Antibody substitutions at the surface of an Arthrobacter MafI family immunity protein

The surface covered on the target, a MafI family immunity protein from Arthrobacter, consisted of two helical stretches and a short loop, with leucines lying among polar and acidic side chains. The binder was an antibody Fv. Structures and outcomes alike came from computational prediction, with nothing measured in a laboratory.

Target sequence: MIAFPYSDEQRALISAAIVESGFSVGEVWLHYFSLSGDVDEYEVEAYLTGIMQLPQSECNLLALAVNELIDELPPRRRAPFSDDLLKAHTGAREIGKA

Starting design: VH: QVQLQESGPGLVKPSETLSLTCTVSGFSISKYNLHWVRQAPGKGLEWLGVIYINGKTTYNTPFTSRLTISVDTSKNQFSLKLSSVTAADTAVYYCARGRSLRLDHWGQGTLVTVSS VL: EIVLTQSPDFQSVTPKEKVTITCRASQSVSKRLHWYQQKPDQSPKLLIKHASTLESGIPSRFSGSGSGTDFTLTINSLEAEDAATYYCQQQLGKLMTFGQGTKLEIK

This is the structural model for those sequences.
Amino acid sequence: MIAFPYSDEQRALISAAIVESGFSVGEVWLHYFSLSGDVDEYEVEAYLTGIMQLPQSECNLLALAVNELIDELPPRRRAPFSDDLLKAHTGAREIGKA
Amino acid sequence: QVQLQESGPGLVKPSETLSLTCTVSGFSISKYNLHWVRQAPGKGLEWLGVIYINGKTTYNTPFTSRLTISVDTSKNQFSLKLSSVTAADTAVYYCARGRSLRLDHWGQGTLVTVSS
Amino acid sequence: EIVLTQSPDFQSVTPKEKVTITCRASQSVSKRLHWYQQKPDQSPKLLIKHASTLESGIPSRFSGSGSGTDFTLTINSLEAEDAATYYCQQQLGKLMTFGQGTKLEIK
């Protein structure tokens, strides 16, 4: 069996994603646990700091947990074109009668 | 582009095993948790279980002894087996993609009838 | 197990009306409550996530609110195409559950 040659790079990129997201390791671990993760929070923290390795399947599950949390962050504000504003006002909520 | 499609026999005899396959496209099956949900005719949605990307499963309590969910990554498929079926297992069966503890894409559903 | 109880089970509605559907959880689910729409003979479709955030492509006449145990789905000017069954769903732990459904029909 050939070891995954990019395990250190994966760990570094997961760590960077967590830092950039603003989530704590505890928040990440809790979500990872809800996805059936097997590794405790102290071991996850040790993995992220490079002290220990995890099975590849757990690293991937941790990555999924991070990405799902990132996906729930508010989208960045985008600037409207005039057409976007025209559509928004013509699509405004109608006042109905009962 | 994200698509899920259920397939399998529409008629199953009582006491036998119901077996379904979900074929997916437009996403990597190895990056999402994958679910089965069913709906008896005229009834509500009933969650059956999930398979996680680490290969573990969680099954809804009534099904823990009868349900098996498995994945075949090479075929981009995952499957359901429900043993010892009765007429109460007659339903439309859906496969669905999990994302952030909700189901963001669903298959079209397939009706399975349990009848002697 | 967390039980989700919807109200009403069924409602006959007139186009252009404001319609309100409720979902009550047997224990707090914070904002982890999601809504699905199922039109006749179709698969369910995710409508609202995290109590109040519309899924992409969902019309703005739909809105959701609530936190904890009491949640509301509102349709602010019913269209004929909104005749469907609506389900709330949660997963606080490892078990996912759905409400029993609320069927809306056009008068």

Numbering ran sequentially along each chain, without an antibody numbering scheme. Heavy-chain and light-chain residues belonged to the binder, and each candidate was made from and compared with the best design so far.

Candidate 1. For heavy-chain Arg102 to Trp, in CDR-H3, the model expected binding to hold about level. A salt bridge with target Glu72 became a packing contact, and the binder shifted, gaining hydrogen bonds to target Ser34 and Ser36 while heavy-chain Ile53 left target Asn60, Leu61 and Leu64. Gains and losses may have cancelled, and Arg102 stayed.

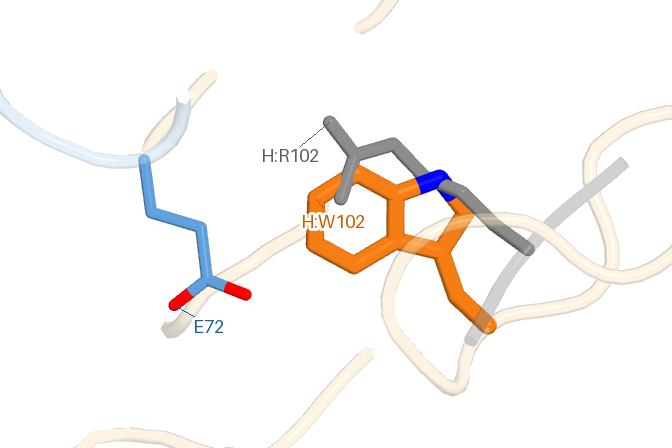
Heavy-chain Arg102 to Trp beside target Glu72, with the old side chain gray, the new one orange and the target's residues blue. Each close-up shows one of several predicted models, with close polar atoms joined by dashes; a bond that most other predictions lack is treated as absent in the text.

Candidate 2. Predicted affinity increased following light-chain Lys94 to Arg, in CDR-L3. Lysine had only grazed target Phe33, Ser34 and Ser36. Arginine packed against all three, hydrogen-bonded to the backbone of target Phe33 and Gly37, and formed a salt bridge with Asp38. Its broad guanidinium group, rich in hydrogen-bond donors, probably suited this helix end and loop. The substitution was carried forward.

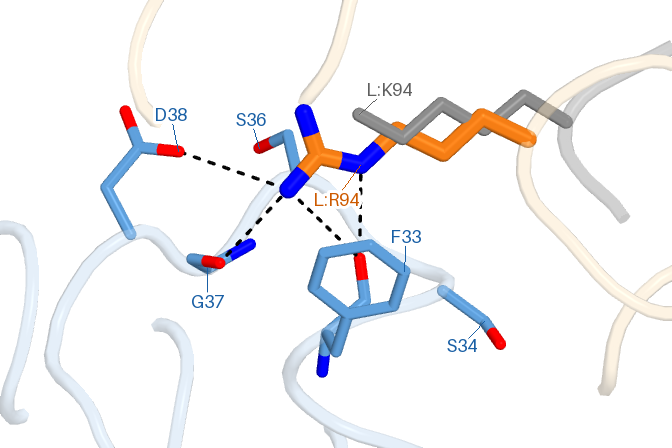
Light-chain Lys94 to Arg, with target Phe33, Ser34, Ser36, Gly37 and Asp38.

Candidate 3. Changing heavy-chain Arg102 to Gln decreased the binder's predicted affinity. The salt bridge to target Glu72 disappeared, and glutamine made no lasting contact in its place. Since uncharged tryptophan had been tolerated, the cost seemed to lie in losing the interaction without enough compensation. Arg102 was retained.

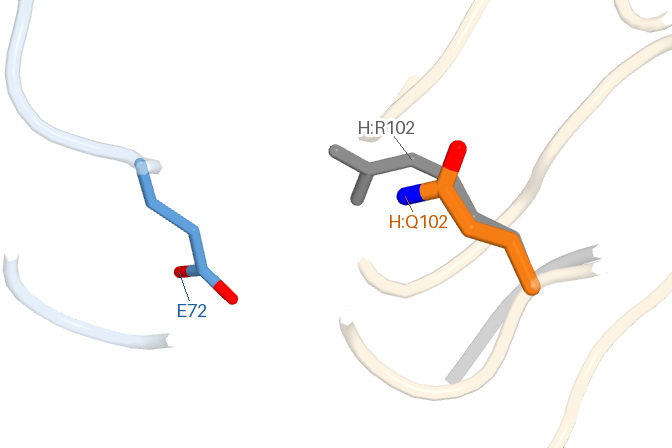
Heavy-chain Arg102 to Gln, with target Glu72.

Candidate 4. Heavy-chain Arg99 to Tyr, in CDR-H3, produced tighter modelled binding than the best design so far. Arginine had formed a salt bridge with target Asp71. Tyrosine hydrogen-bonded to that residue and lay against target Leu64, Glu68 and Asp71, apparently covering more of the helix while preserving a polar link. Tyr99 was adopted.

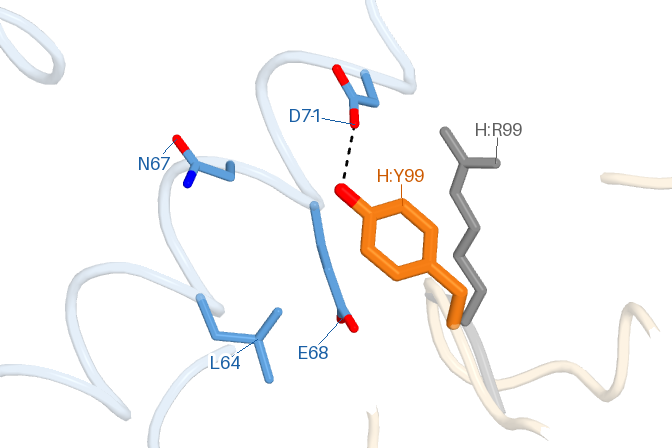
Heavy-chain Arg99 to Tyr, with target Leu64, Asn67, Glu68 and Asp71.

Candidate 5. The heavy-chain Ile53 to Val substitution, in CDR-H2, severely compromised predicted affinity. Isoleucine had rested against target Asn60, Leu61 and Leu64, whereas valine, one carbon smaller, reached only Leu64. Neighboring heavy-chain Asn54 also lost its contacts with target Ser57 and Glu58. This largely nonpolar patch appeared to need the longer side chain, so Ile53 stayed.

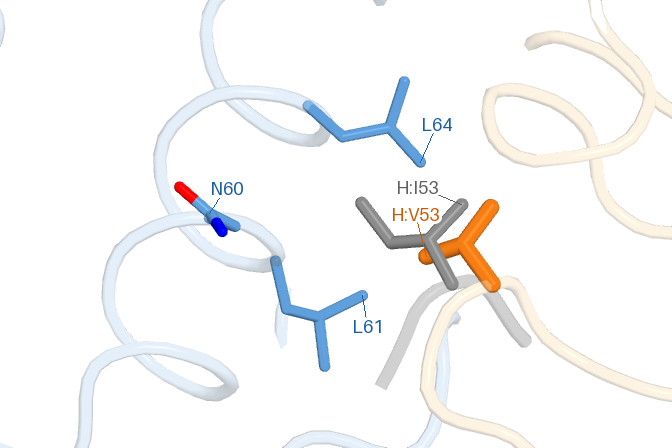
Heavy-chain Ile53 to Val, with target Asn60, Leu61 and Leu64.

Candidate 6. With light-chain Arg32 to Tyr, in CDR-L1, binding was expected to fall. Arginine had merely brushed target His31, and tyrosine found no stable contact. Light-chain Leu92 and Arg94 both lost interactions with target Ser34, suggesting an indirect effect through CDR-L3. The substitution was dropped.

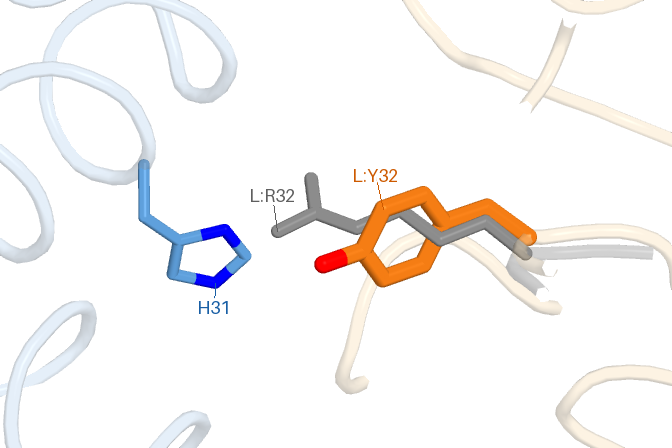
Light-chain Arg32 to Tyr, with target His31.

Candidate 7. Computed affinity decreased sharply following heavy-chain Leu101 to Tyr, in CDR-H3. Leucine had packed against target His31 and Ser34. Tyrosine touched His31 and Glu72 instead, adding a hydrogen bond to His31. Despite some gains elsewhere, heavy-chain Lys56 lost its salt bridge to target Glu58, and light-chain contacts with target Ser34 and Ser36 were lost. The larger ring may have unsettled the surrounding fit, and Leu101 remained.

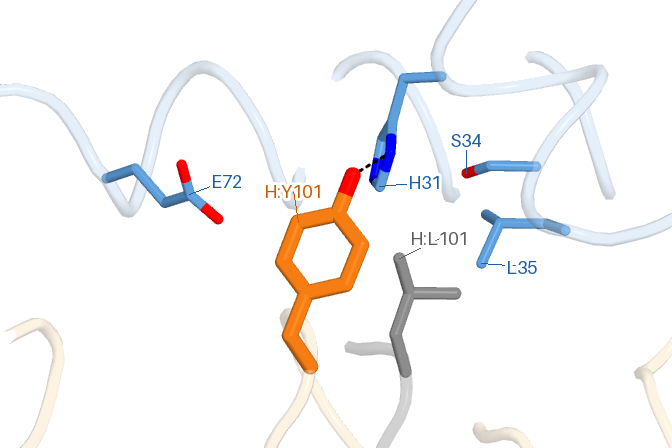
Heavy-chain Leu101 to Tyr, with target His31, Ser34, Leu35 and Glu72.

Candidate 8. The change of heavy-chain Tyr99 to Ala lowered predicted affinity. The ring's packing along the target helix and its hydrogen bond to Asp71 gave way to a faint contact with target Glu68. A methyl group was presumably too short to span the gap, and Tyr99 was kept.

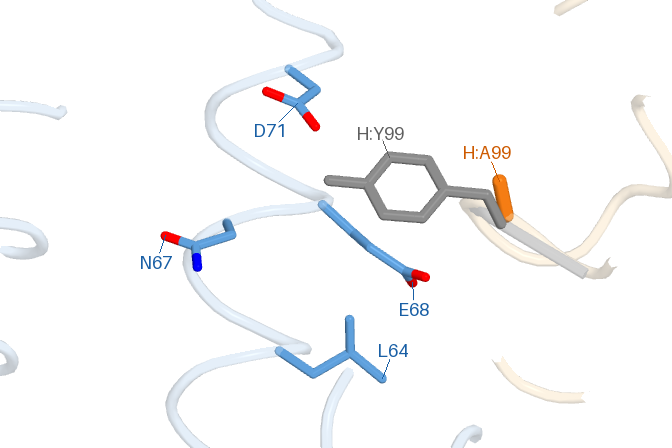
Heavy-chain Tyr99 to Ala, with target Leu64, Asn67, Glu68 and Asp71.

Candidate 9. Heavy-chain Lys56 to Asn, in CDR-H2, gave tighter predicted binding than the best design so far. Salt bridges with target Asp38 and Glu58 were exchanged for hydrogen bonds to Asp38 and the Ser36 backbone, while packing against Ser36 persisted. Heavy-chain Asn54 also gained a bond to that backbone and contact with target Leu61, although some contacts with target Ser34 and Gly37 were lost. The shorter amide probably fitted the loop more closely, and Asn56 was carried forward.

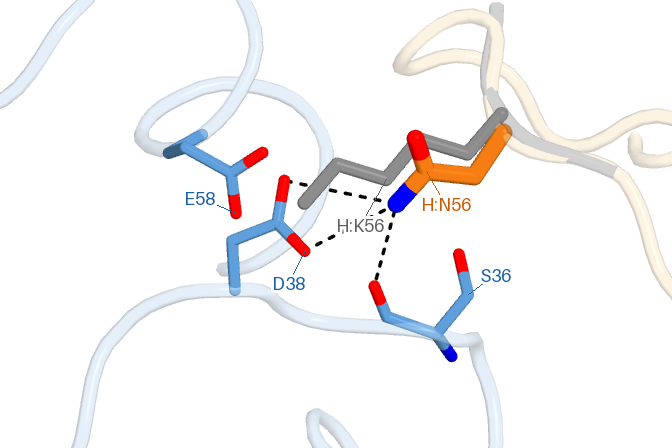
Heavy-chain Lys56 to Asn, with target Ser36, Asp38 and Glu58.

Candidate 10. The heavy-chain Asn54 to Val substitution, in CDR-H2, greatly weakened modelled affinity. Valine preserved the packing against target Ser57 and Leu61 but could not reproduce the hydrogen bonds to Glu58 or to the Ser36 side chain and backbone. Heavy-chain Asn56 also lost its bond to that backbone. The polar network seemed central here, and Asn54 stayed.

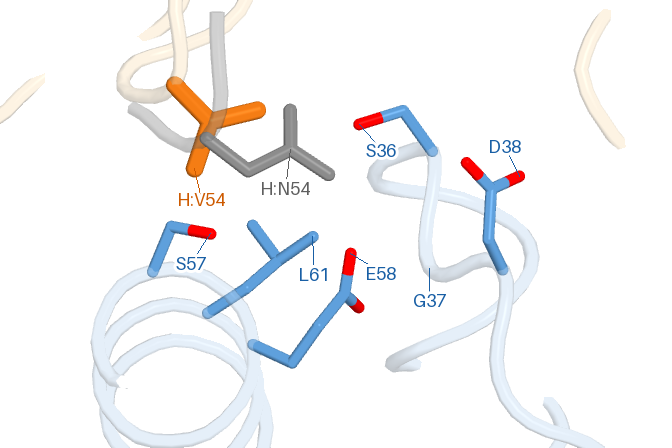
Heavy-chain Asn54 to Val, with target Ser36, Ser57, Glu58 and Leu61.

Candidate 11. For heavy-chain Asn54 to Tyr, the model expected binding to fall. Tyrosine likewise kept contact with target Ser57 and Leu61 while giving up asparagine's hydrogen bonds, and heavy-chain Ile53 came away from target Asn60 and Leu64. A new hydrogen bond from tyrosine to Asn60 may have made the loss milder than with valine. The candidate was set aside.

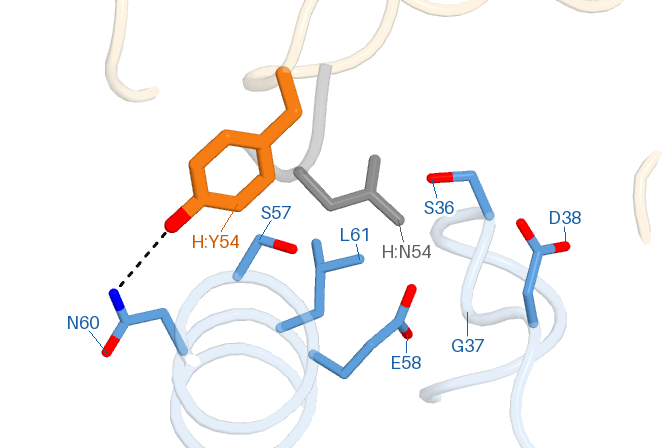
Heavy-chain Asn54 to Tyr, with target Ser36, Ser57, Glu58, Asn60 and Leu61.

Candidate 12. Predicted affinity decreased after heavy-chain Tyr99 to Phe. The ring still lay against target Leu64, Glu68 and Asp71, but without a hydroxyl it could not hydrogen-bond to Asp71. Heavy-chain Ser100 and Arg102 and light-chain His50 also lost their polar links to target Glu72. The hydroxyl may therefore have helped position the surrounding residues, and Tyr99 remained.

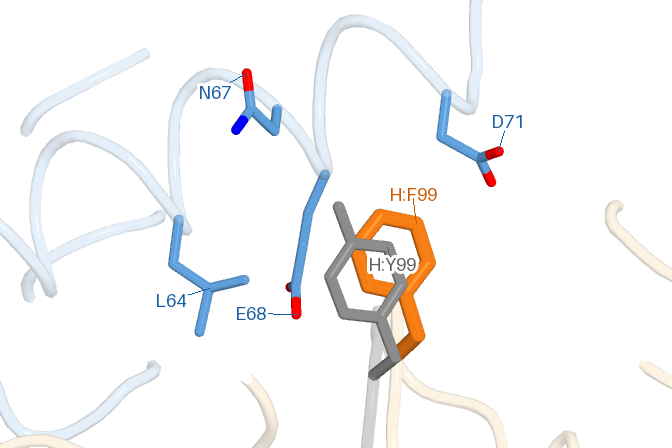
Heavy-chain Tyr99 to Phe, with target Leu64, Asn67, Glu68 and Asp71.

Candidate 13. Changing heavy-chain Asn33 to Val, in CDR-H1, reduced the binder's computed affinity. Both side chains made only marginal contact with target Leu35 and Leu64, and the contacts did not explain the result. Asn33 was retained.

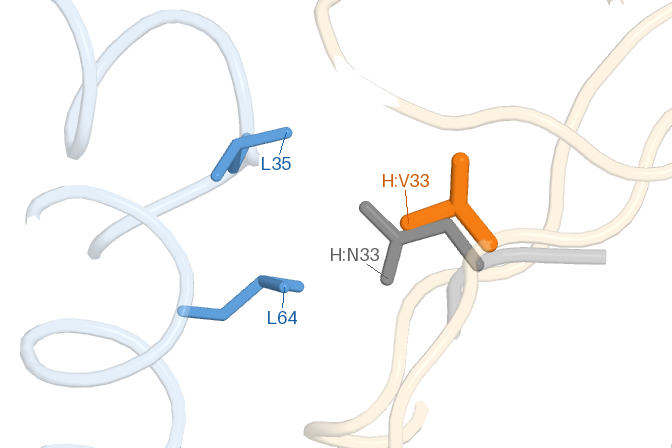
Heavy-chain Asn33 to Val, with target Leu35 and Leu64.

Candidate 14. Heavy-chain Tyr52 to Leu, in CDR-H2, produced much looser predicted binding than the best design so far. Leucine kept tyrosine's contacts with target Leu35 and Ser36 and added Leu61. However, heavy-chain Asn54 lost a hydrogen bond to Ser36, and heavy-chain Asn56 no longer packed against it. The ring may have supported these neighbors, though with gains elsewhere the contacts hardly explained so large a drop. Tyr52 stayed.

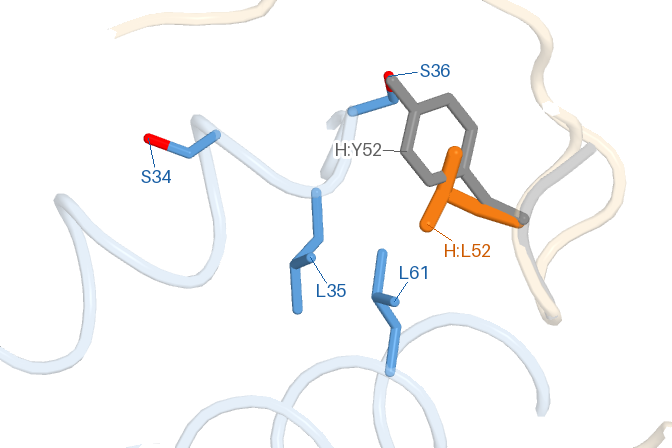
Heavy-chain Tyr52 to Leu, with target Ser34, Leu35, Ser36 and Leu61.

Candidate 15. The reversion of heavy-chain Tyr99 to Arg compromised predicted affinity. It restored the salt bridge with target Asp71 but surrendered the ring's hydrogen bond and its packing against Leu64, Glu68 and Asp71. As in candidate 4, charge pairing alone seemed to be worth less on this helix, and Tyr99 was kept.

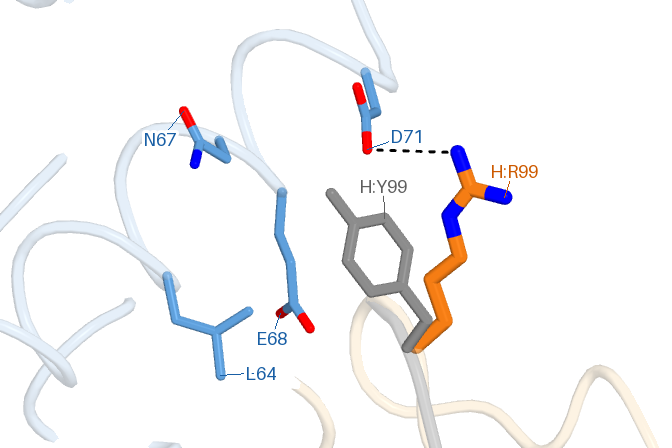
Heavy-chain Tyr99 to Arg, with target Leu64, Asn67, Glu68 and Asp71.

Candidate 16. With light-chain Arg94 to His, the model expected binding to weaken. Histidine kept the hydrogen bond to the target Phe33 backbone and the contact with Ser34, but no longer packed against Phe33 or Ser36, probably for lack of reach. Heavy-chain contacts with target Ser36 also rearranged. Arg94 remained.

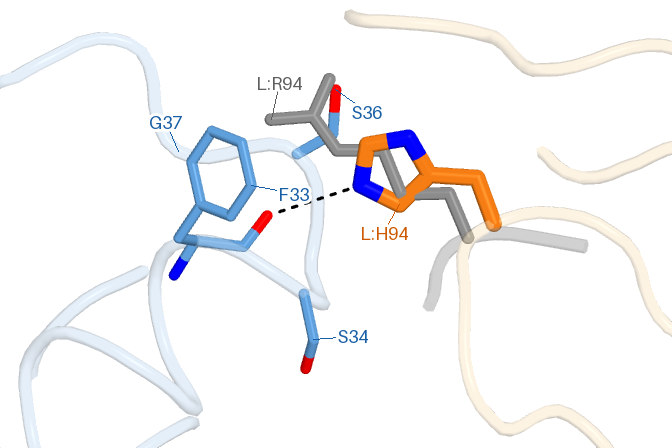
Light-chain Arg94 to His, with target Phe33, Ser34, Ser36 and Gly37.

The best design overall was candidate 9, which combined light-chain Lys94 to Arg with heavy-chain Arg99 to Tyr and Lys56 to Asn. It was predicted to bind far better than the starting design, and its interface was modelled with confidence.

Final design: VH: QVQLQESGPGLVKPSETLSLTCTVSGFSISKYNLHWVRQAPGKGLEWLGVIYINGNTTYNTPFTSRLTISVDTSKNQFSLKLSSVTAADTAVYYCARGYSLRLDHWGQGTLVTVSS VL: EIVLTQSPDFQSVTPKEKVTITCRASQSVSKRLHWYQQKPDQSPKLLIKHASTLESGIPSRFSGSGSGTDFTLTINSLEAEDAATYYCQQQLGRLMTFGQGTKLEIK

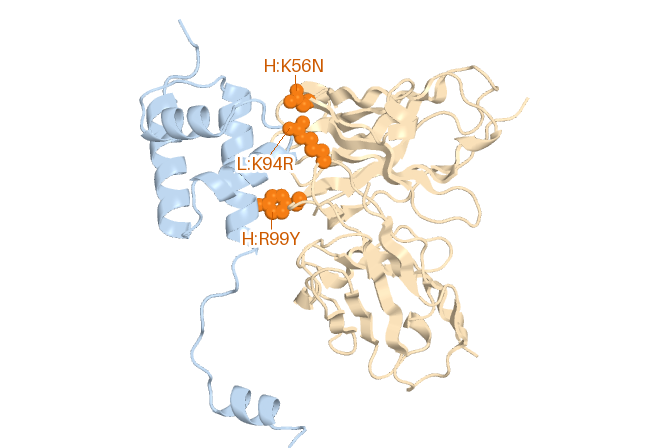
The whole final complex, with the target pale blue, the binder pale orange and the side chains that differ from the start as orange spheres.

The predictions favored a close fit to the target's Ser36 loop and nearby leucines. In the heavy chain, that meant an aromatic Tyr52 against target Leu35 and Ser36, the full hydrophobic reach of Ile53 across target Leu61 and Leu64, and short hydrogen-bonding amides at Asn54 and Asn56. Light-chain Arg94 supplied a long side chain along target Phe33, Ser34 and Ser36. In heavy-chain CDR-H3, the model preferred both ring and hydroxyl at Tyr99, facing target Asp71, and leucine over tyrosine at position 101, beside target His31. Heavy-chain Ser100 and Arg102 and light-chain His50 provided polar partners for target Glu72.

The predictions disfavored shortening heavy-chain Ile53, replacing the amide of Asn54, enlarging Leu101 to tyrosine or removing the ring of Tyr52. Even the lightly engaged heavy-chain Asn33 and light-chain Arg32 fared better than their replacements. Although the surface was acidic, the model favored packing and well-placed hydrogen bonds over salt bridges at heavy-chain positions 56 and 99.